Mutating an antibody Fv against ribosomal protein bL12

The target is large ribosomal subunit protein bL12 from Dehalococcoides mccartyi: MTIDEMMSAIKGMTVIELSELVKALEKEFGVSAAVAVAAPAAGGAAVAAAAEEEKTEFNVILKDVGANKINVIKAVRELTSLGLKEAKDMVEAAPKAVKENVSKEEADAAKKALEAAGATIEIK

The starting Fv, with heavy (HC) and light (LC) chains each numbered sequentially: VH: QVQLVQSGAEVKKPGASVKVSCKAFGYIFTNYDIHWVRQAPGQGLEWVGWINPNNGDTRYAQKFQGRVTMTRDTSISTAYMELSRLRSDDTAVYYCARRESNSRGDFDSWGQGTMVTVSS VL: DIQMTQSPSSVSASVGDRVTIACQASQYLSKVLNWYQQRPGKAPQLLIYKASTLQSGVPSRFSGSGSGTDFTLTINSLQPEDFATYYCQQNVFIPSTFGGGTKLEIK

The predicted pose of the binder on its target:
Amino acid sequence: MTIDEMMSAIKGMTVIELSELVKALEKEFGVSAAVAVAAPAAGGAAVAAAAEEEKTEFNVILKDVGANKINVIKAVRELTSLGLKEAKDMVEAAPKAVKENVSKEEADAAKKALEAAGATIEIK
Amino acid sequence: QVQLVQSGAEVKKPGASVKVSCKAFGYIFTNYDIHWVRQAPGQGLEWVGWINPNNGDTRYAQKFQGRVTMTRDTSISTAYMELSRLRSDDTAVYYCARRESNSRGDFDSWGQGTMVTVSS
Amino acid sequence: DIQMTQSPSSVSASVGDRVTIACQASQYLSKVLNWYQQRPGKAPQLLIYKASTLQSGVPSRFSGSGSGTDFTLTINSLQPEDFATYYCQQNVFIPSTFGGGTKLEIK
């Protein structure tokens, strides 16, 4: 099978079919397509740095509520789908994750908002 | 090809309810949040709420609390928005949109819109 | 709620002009800001996400910049198809909010 024949078959796929093909290829060859594309940039140091930098999703941890619990509860409600009671319970259960599996940028924005309300925040 | 196809235009009297559908094609429906946004004639975009199709969780804008219900049927990849106790200022085009991912948060695909007209 | 203030509300320009649209958020967003184009009678379409990243298929004459609370959409060398309304949006805080829109009209 030539490369041209493979490209023709790929062009005929839906996005879902292509996603499933990518998953199958990753499983068969033991690699990630995204990691393989990123890996060649700079050699051994880049490989070690890439391994440490593979974290693409972050958790926003409420470590300490601070002096103004009500403002922190309000900020939690703006950042999450939680109702008032659930947000209050989360804040009172600190240390507790407020947001999980978000981008670095979204984590940074959430941290800034919660710190403005008086909380102490850690991004992990 | 990602596509969201909405139900057709509706004309309603004040006090009635409307249910707009949004059928998803070309992606795994349960992996992406669906948001609803409306636009009154000649006006800007107003967020109504969202639904997580995987578990059914919802959040609504304050002004719609108690009047809007968002649901989904995962067997047919379809989201719904029902707005009750309609009034004339609910006249708008209602859009569904897919939120791309947690890491991006943008609405990368939009339905064609459903015009809902509320008139006496 | 996070207020998104767009300026100007409308602009009149000619093909080939450069146009700049501003968006100001009432709270810090980092770079989590989106831009949409809406042509008359059509649904909005994503132009830019994360303040400056072009969506696939968007011409390079569109660019975005900014971080924090102040953001800018720039359209270089306007084309006839660019005459539309443009919206900024934040989707970090619930409720998600849009700017009031900027209508770009042909002079």

All structures and outcomes here come from computational prediction, and none has been confirmed by experiment.

Step 1. With LC Q27->I, K50->H and F93->K, the design is predicted to bind far more weakly than the start, which remains the current lead. LC Q27 and K50 only graze the target, whereas LC F93 rests against target L79 and A113. A charge on that nonpolar patch is a plausible cost, but the mutations come together and the new pose is uncertain.

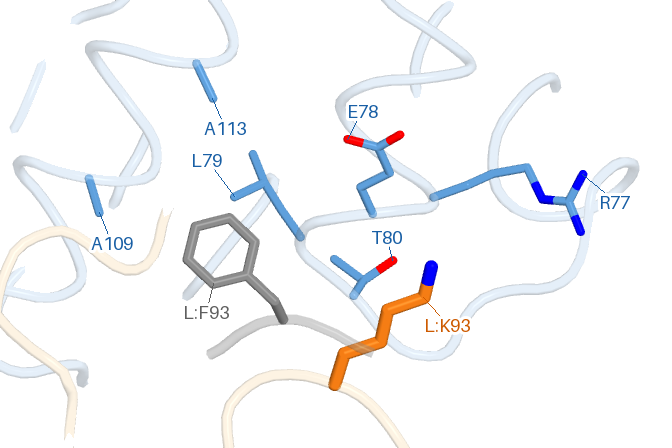
LC F93->K near target L79 and A113, with the old side chain gray, the new one orange and target residues blue. Throughout, dashed lines are the polar contacts of just the one model drawn; the discussion ignores those that don't recur across predictions.

Step 2. LC S30->Y is computed to be strongly unfavorable. The small serine sits against target E105, and the tyrosine variant cannot be placed reliably, which suggests too little room for a ring.

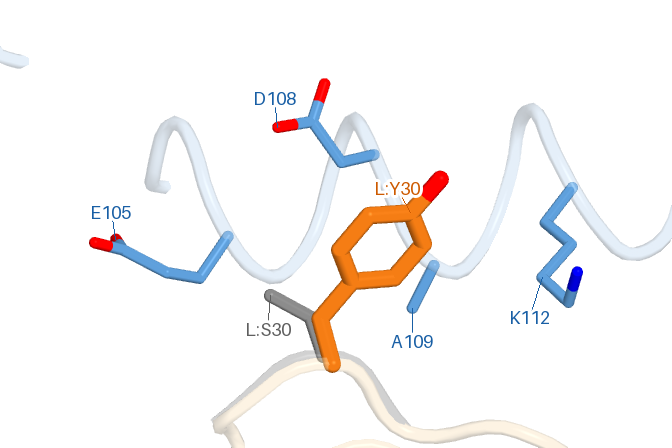
LC S30->Y with target E105, D108, A109 and K112.

Step 3. HC N102->S with S103->L is expected to give a much weaker binder. HC N102 only skims the target, while HC S103 lies against target S103 and hydrogen-bonds to it through its own backbone. Leucine may suit this polar loop poorly, though no dependable pose confirms it.

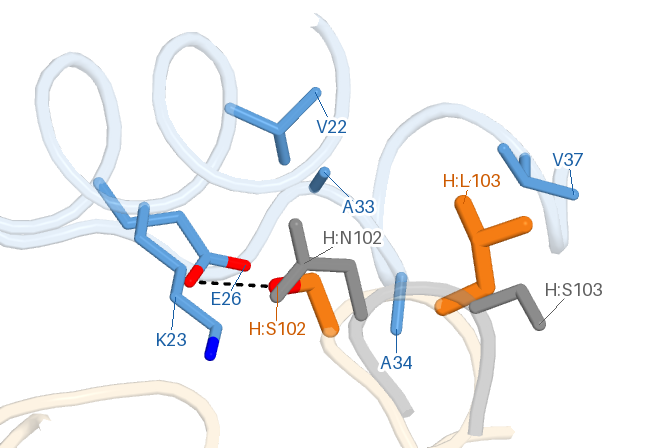
HC N102->S and S103->L, old binder overlaid on the new pose, with target V22, K23 and E26.

Step 4. LC Y28->M plus I94->N is predicted to bind far more weakly. LC Y28 lies across target A109 and K112, and LC I94 touches target T80 while forming a backbone-to-backbone hydrogen bond with target E78. The new contacts are uncertain, but losing aromatic or aliphatic packing could explain the drop.

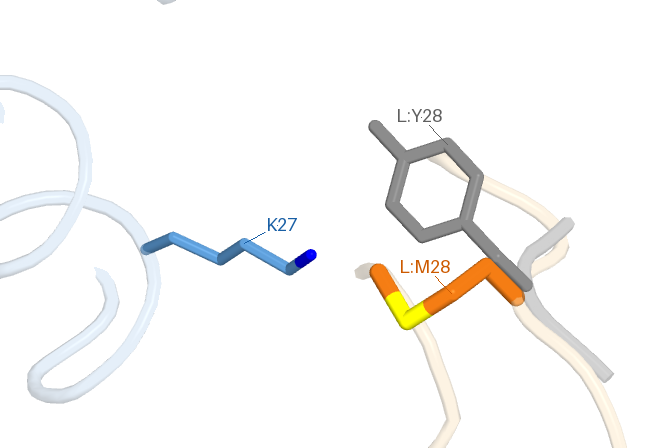
LC Y28->M, old binder overlaid on the new pose, with target K27.

Step 5. Combining HC N102->R and LC F93->M is computed to be unfavorable. Methionine is nonpolar but may cover target L79 and A113 less well than a flat ring. With no trustworthy pose, its effect cannot be separated from that of a long arginine at the lightly engaged HC 102.

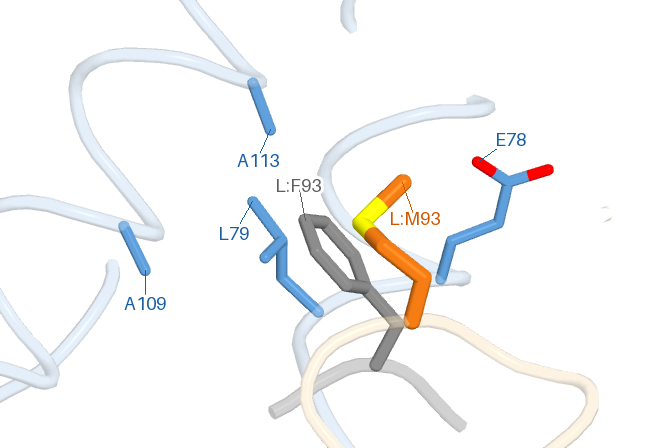
LC F93->M with target E78, L79, A109 and A113.

Step 6. HC R59->W is predicted to bind slightly more weakly. Arginine donates hydrogen bonds to the backbone of target R77 and T80, despite the nearby positive charge of R77. Tryptophan keeps only the contact with target S81, so those bonds may outweigh the repulsion. Elsewhere, the LC gains some packing and HC R99 loses its salt bridge to target E106.

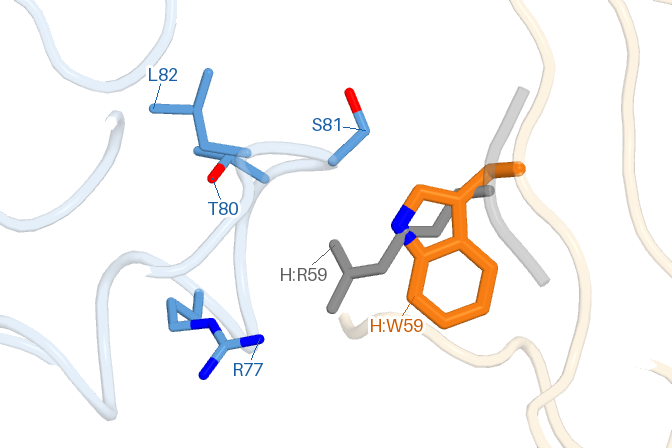
HC R59->W with target R77, T80, S81 and L82.

Step 7. HC S103->H, LC I94->Y and LC S96->A give what is expected to be a stronger binder, which becomes the current lead. LC Y94 keeps the backbone bond to target E78 and spreads over L79, T80 and S81, where isoleucine rests only on T80. HC H103 adds contact with target E57, while LC 96 makes no lasting contact in either form. Broader packing may explain the gain, which comes despite losing the HC R99 salt bridge.

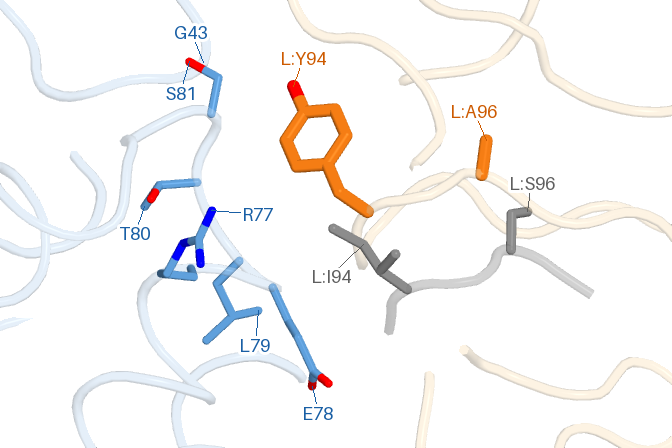
LC I94->Y and S96->A with target E78, L79, T80 and S81.

Step 8. The reversion LC Y94->I is computed to be unfavorable. The backbone bond to target E78 survives, but the packing along target L79 to S81 disappears, and some contacts shift elsewhere. This isolates the tyrosine as a contributor, probably because its ring covers more of that stretch.

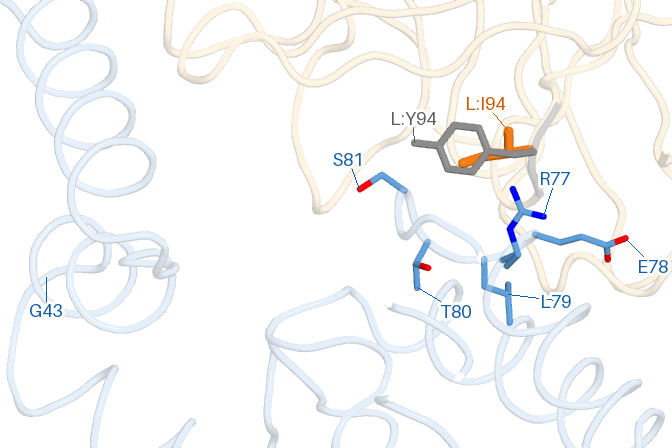
LC Y94->I with target E78, L79, T80 and S81.

Step 9. HC N31->Y with H103->W is predicted to bind far more weakly. HC 31 loses its hydrogen bonds to target E20 and its contact with A24, and neighboring HC Y32 loses its bonds to target E20 and K23. The tryptophan keeps the histidine's packing and adds hydrogen bonds to target T56 and S103. New contacts thus need not mean improvement, and neither mutation can be blamed alone.

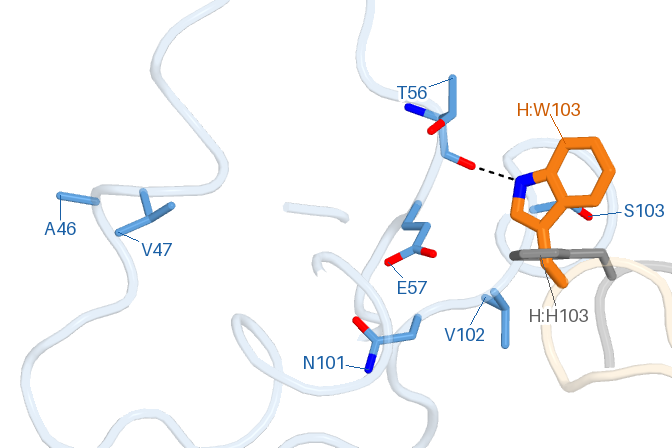
HC H103->W with target T56, E57 and S103.

Step 10. Together, HC N31->E, Y32->R and R59->Q are computed to be roughly neutral, so the current lead stays. HC contacts with target E20, K23, A24 and K27 fall away, while the HC R99 salt bridge returns and LC S30 bonds to target D108. HC Q59 hydrogen-bonds to target S81 and the T80 backbone, partly filling arginine's role. Gains may offset losses, or the E20 region may matter little.

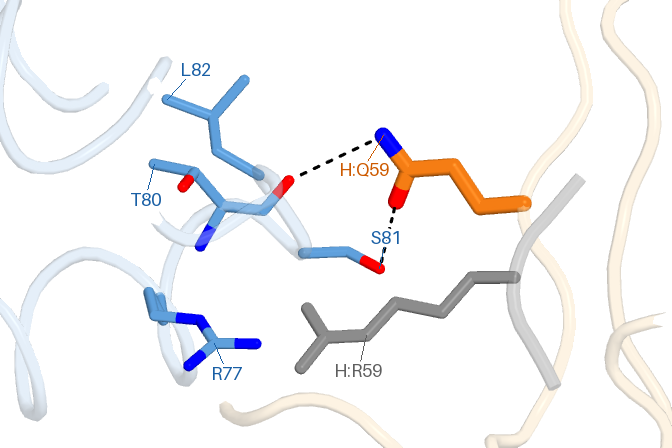
HC R59->Q with target R77, T80, S81 and L82.

Step 11. HC I28->T with LC V32->A is predicted to bind more tightly, and both mutations join the current lead. HC 28 gives up a glancing contact with target E20, and LC A32 still meets target E105. LC K50 now reaches E105 too and the HC R99 salt bridge forms, as HC contacts with target E20 and K23 recede. The smaller alanine may let the LC settle against the helix, but it is not tested alone.

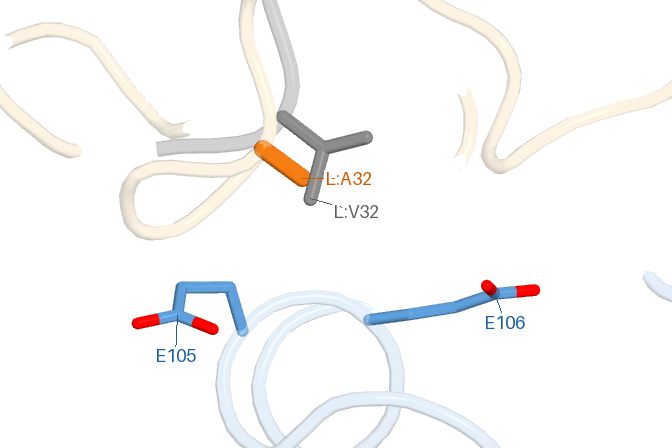
LC V32->A with target E105 and E106.

Step 12. The set HC W50->H, LC L29->K and LC V92->N is expected to make a much weaker binder. The first two positions only brush the target, whereas LC V92 nestles against target E106 and A109. A polar amide may fit there poorly, or the other mutations may disturb the antibody's loops; the pose is too uncertain to tell.

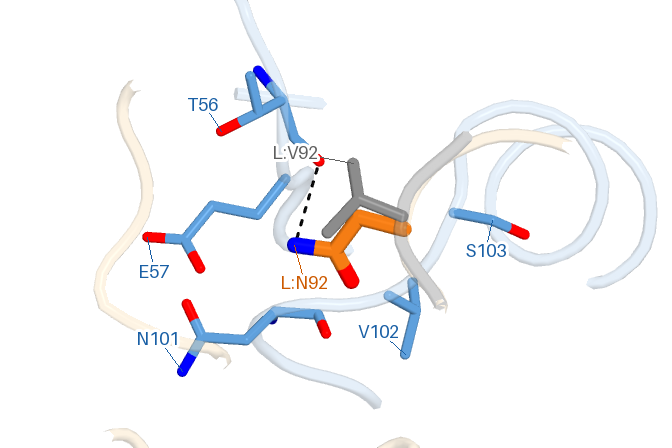
LC V92->N, old binder overlaid on the new pose, with target T56, E57 and S103.

Step 13. The reversion HC H103->S is predicted to bind about as tightly, and the current lead keeps histidine. Packing against target E57 and S103 fades, but HC N102 gains a backbone bond to target S103. Histidine therefore seems dispensable in this background.

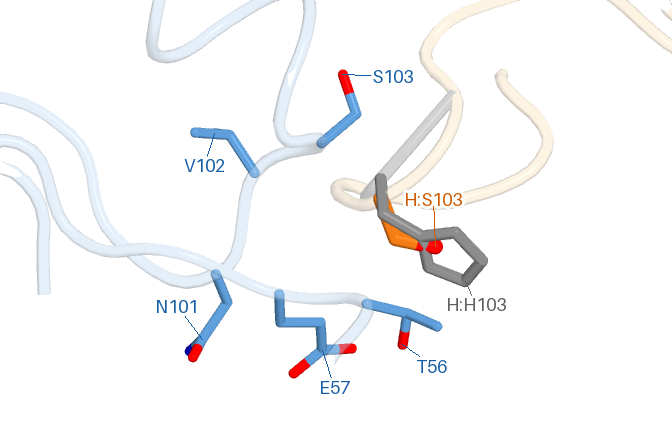
HC H103->S with target T56, E57 and S103.

Step 14. LC S30->L with A32->H is computed to be strongly unfavorable. Both small residues lie against target E105, and enlarging them leaves no reliable pose. Crowding would fit this result as well as steps 2 and 11.

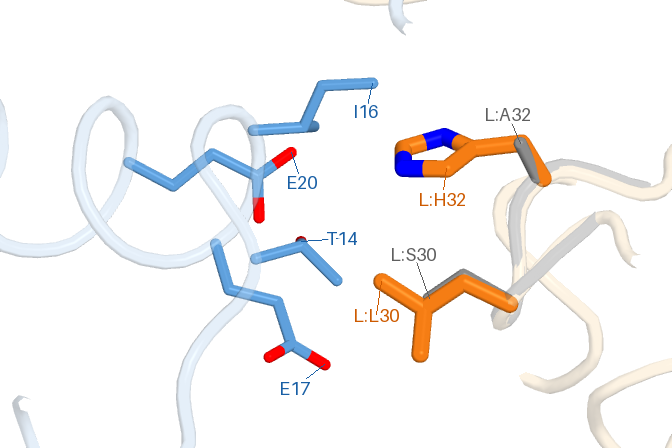
LC S30->L and A32->H, old binder overlaid on the new pose, with target T14, I16, E17 and E20.

Step 15. LC V92->Y is predicted to bind far more weakly. Valine fits against target E106 and A109, while the tyrosine variant has no well-defined placement. As a lone mutation, this points to a site too tight for an aromatic ring.

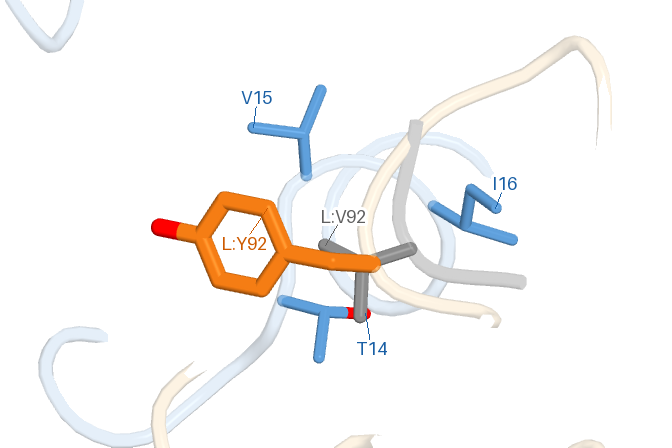
LC V92->Y, old binder overlaid on the new pose, with target T14, V15 and I16.

Step 16. HC R99->N is expected to give a stronger binder and enters the current lead. It removes the salt bridge to target E106, and asparagine makes no persistent contact in its place. The contacts do not explain the gain.

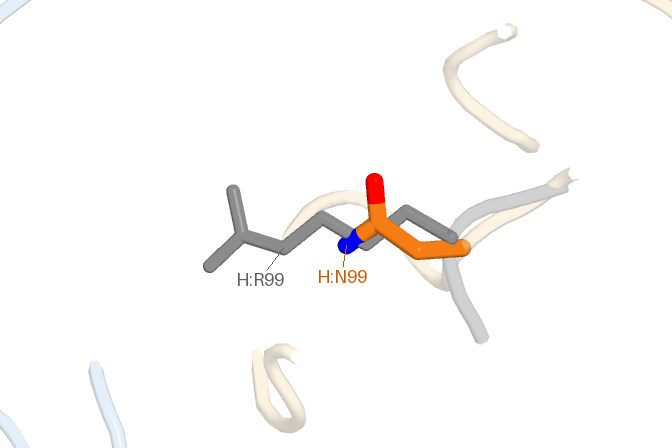
HC R99->N, old binder overlaid on the new pose, with no target residue near enough to draw.

Step 17. HC E100->Q with LC K31->L and V92->W is computed to be strongly unfavorable. HC E100 has no stable target contact and LC K31 only grazes target E105, but LC V92 rests on target A109. Crowding by tryptophan would echo step 15, although the accompanying mutations and an unreliable pose leave the cause open.

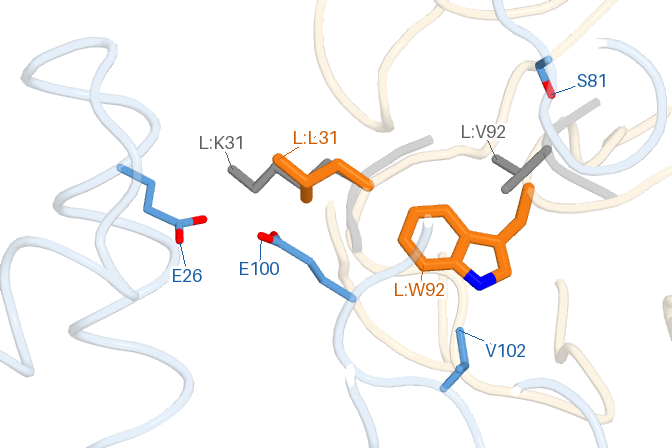
LC V92->W and K31->L, old binder overlaid on the new pose, with target E26, S81, E100 and V102.

The best design overall is that of step 16, carrying HC I28->T, R99->N and S103->H with LC V32->A, I94->Y and S96->A. It is predicted to bind far more tightly than the start, with moderate confidence in its modelled interface.

Its sequence is: VH: QVQLVQSGAEVKKPGASVKVSCKAFGYTFTNYDIHWVRQAPGQGLEWVGWINPNNGDTRYAQKFQGRVTMTRDTSISTAYMELSRLRSDDTAVYYCARNESNHRGDFDSWGQGTMVTVSS VL: DIQMTQSPSSVSASVGDRVTIACQASQYLSKALNWYQQRPGKAPQLLIYKASTLQSGVPSRFSGSGSGTDFTLTINSLQPEDFATYYCQQNVFYPATFGGGTKLEIK

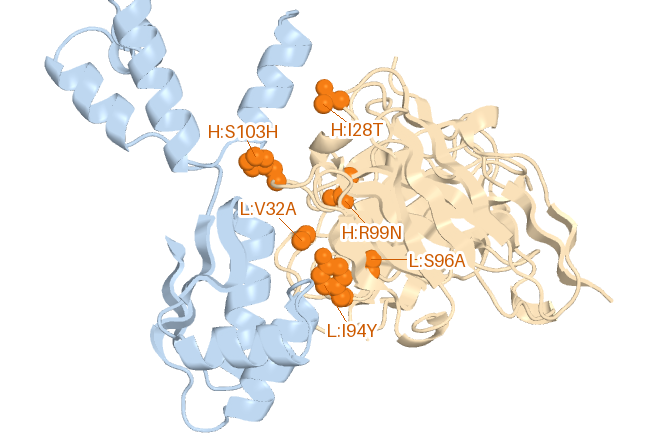
The whole final complex, with the target pale blue, the binder pale orange and side chains that differ from the start as orange spheres.

The predictions favor an interface carried mainly by the LC, spanning target R77 to S81 and the helix from E105 to A113. Aromatic side chains suit three sites: LC Y94 along target L79 to S81, LC F93 against target E78, L79 and A113, and LC Y28 over target A109 and K112. Of these, only Y94 is supported by an isolated mutation. Compact residues are favored elsewhere along the helix, with LC S30 and A32 beside target E105 and LC V92 on target A109.

On the HC, the predictions lean toward a residue at 59 that can donate hydrogen bonds to the target backbone around T80. HC 103 accepts either serine or histidine, which hydrogen-bonds to target E57 in the final design. The clearest thing to avoid is bulk at LC 30 and 92, and probably at LC 32, followed by giving up the LC's aromatic rings. Neither the salt bridge to target E106 nor the contacts near target E20 need preserving, since the design with the best predicted binding does without them.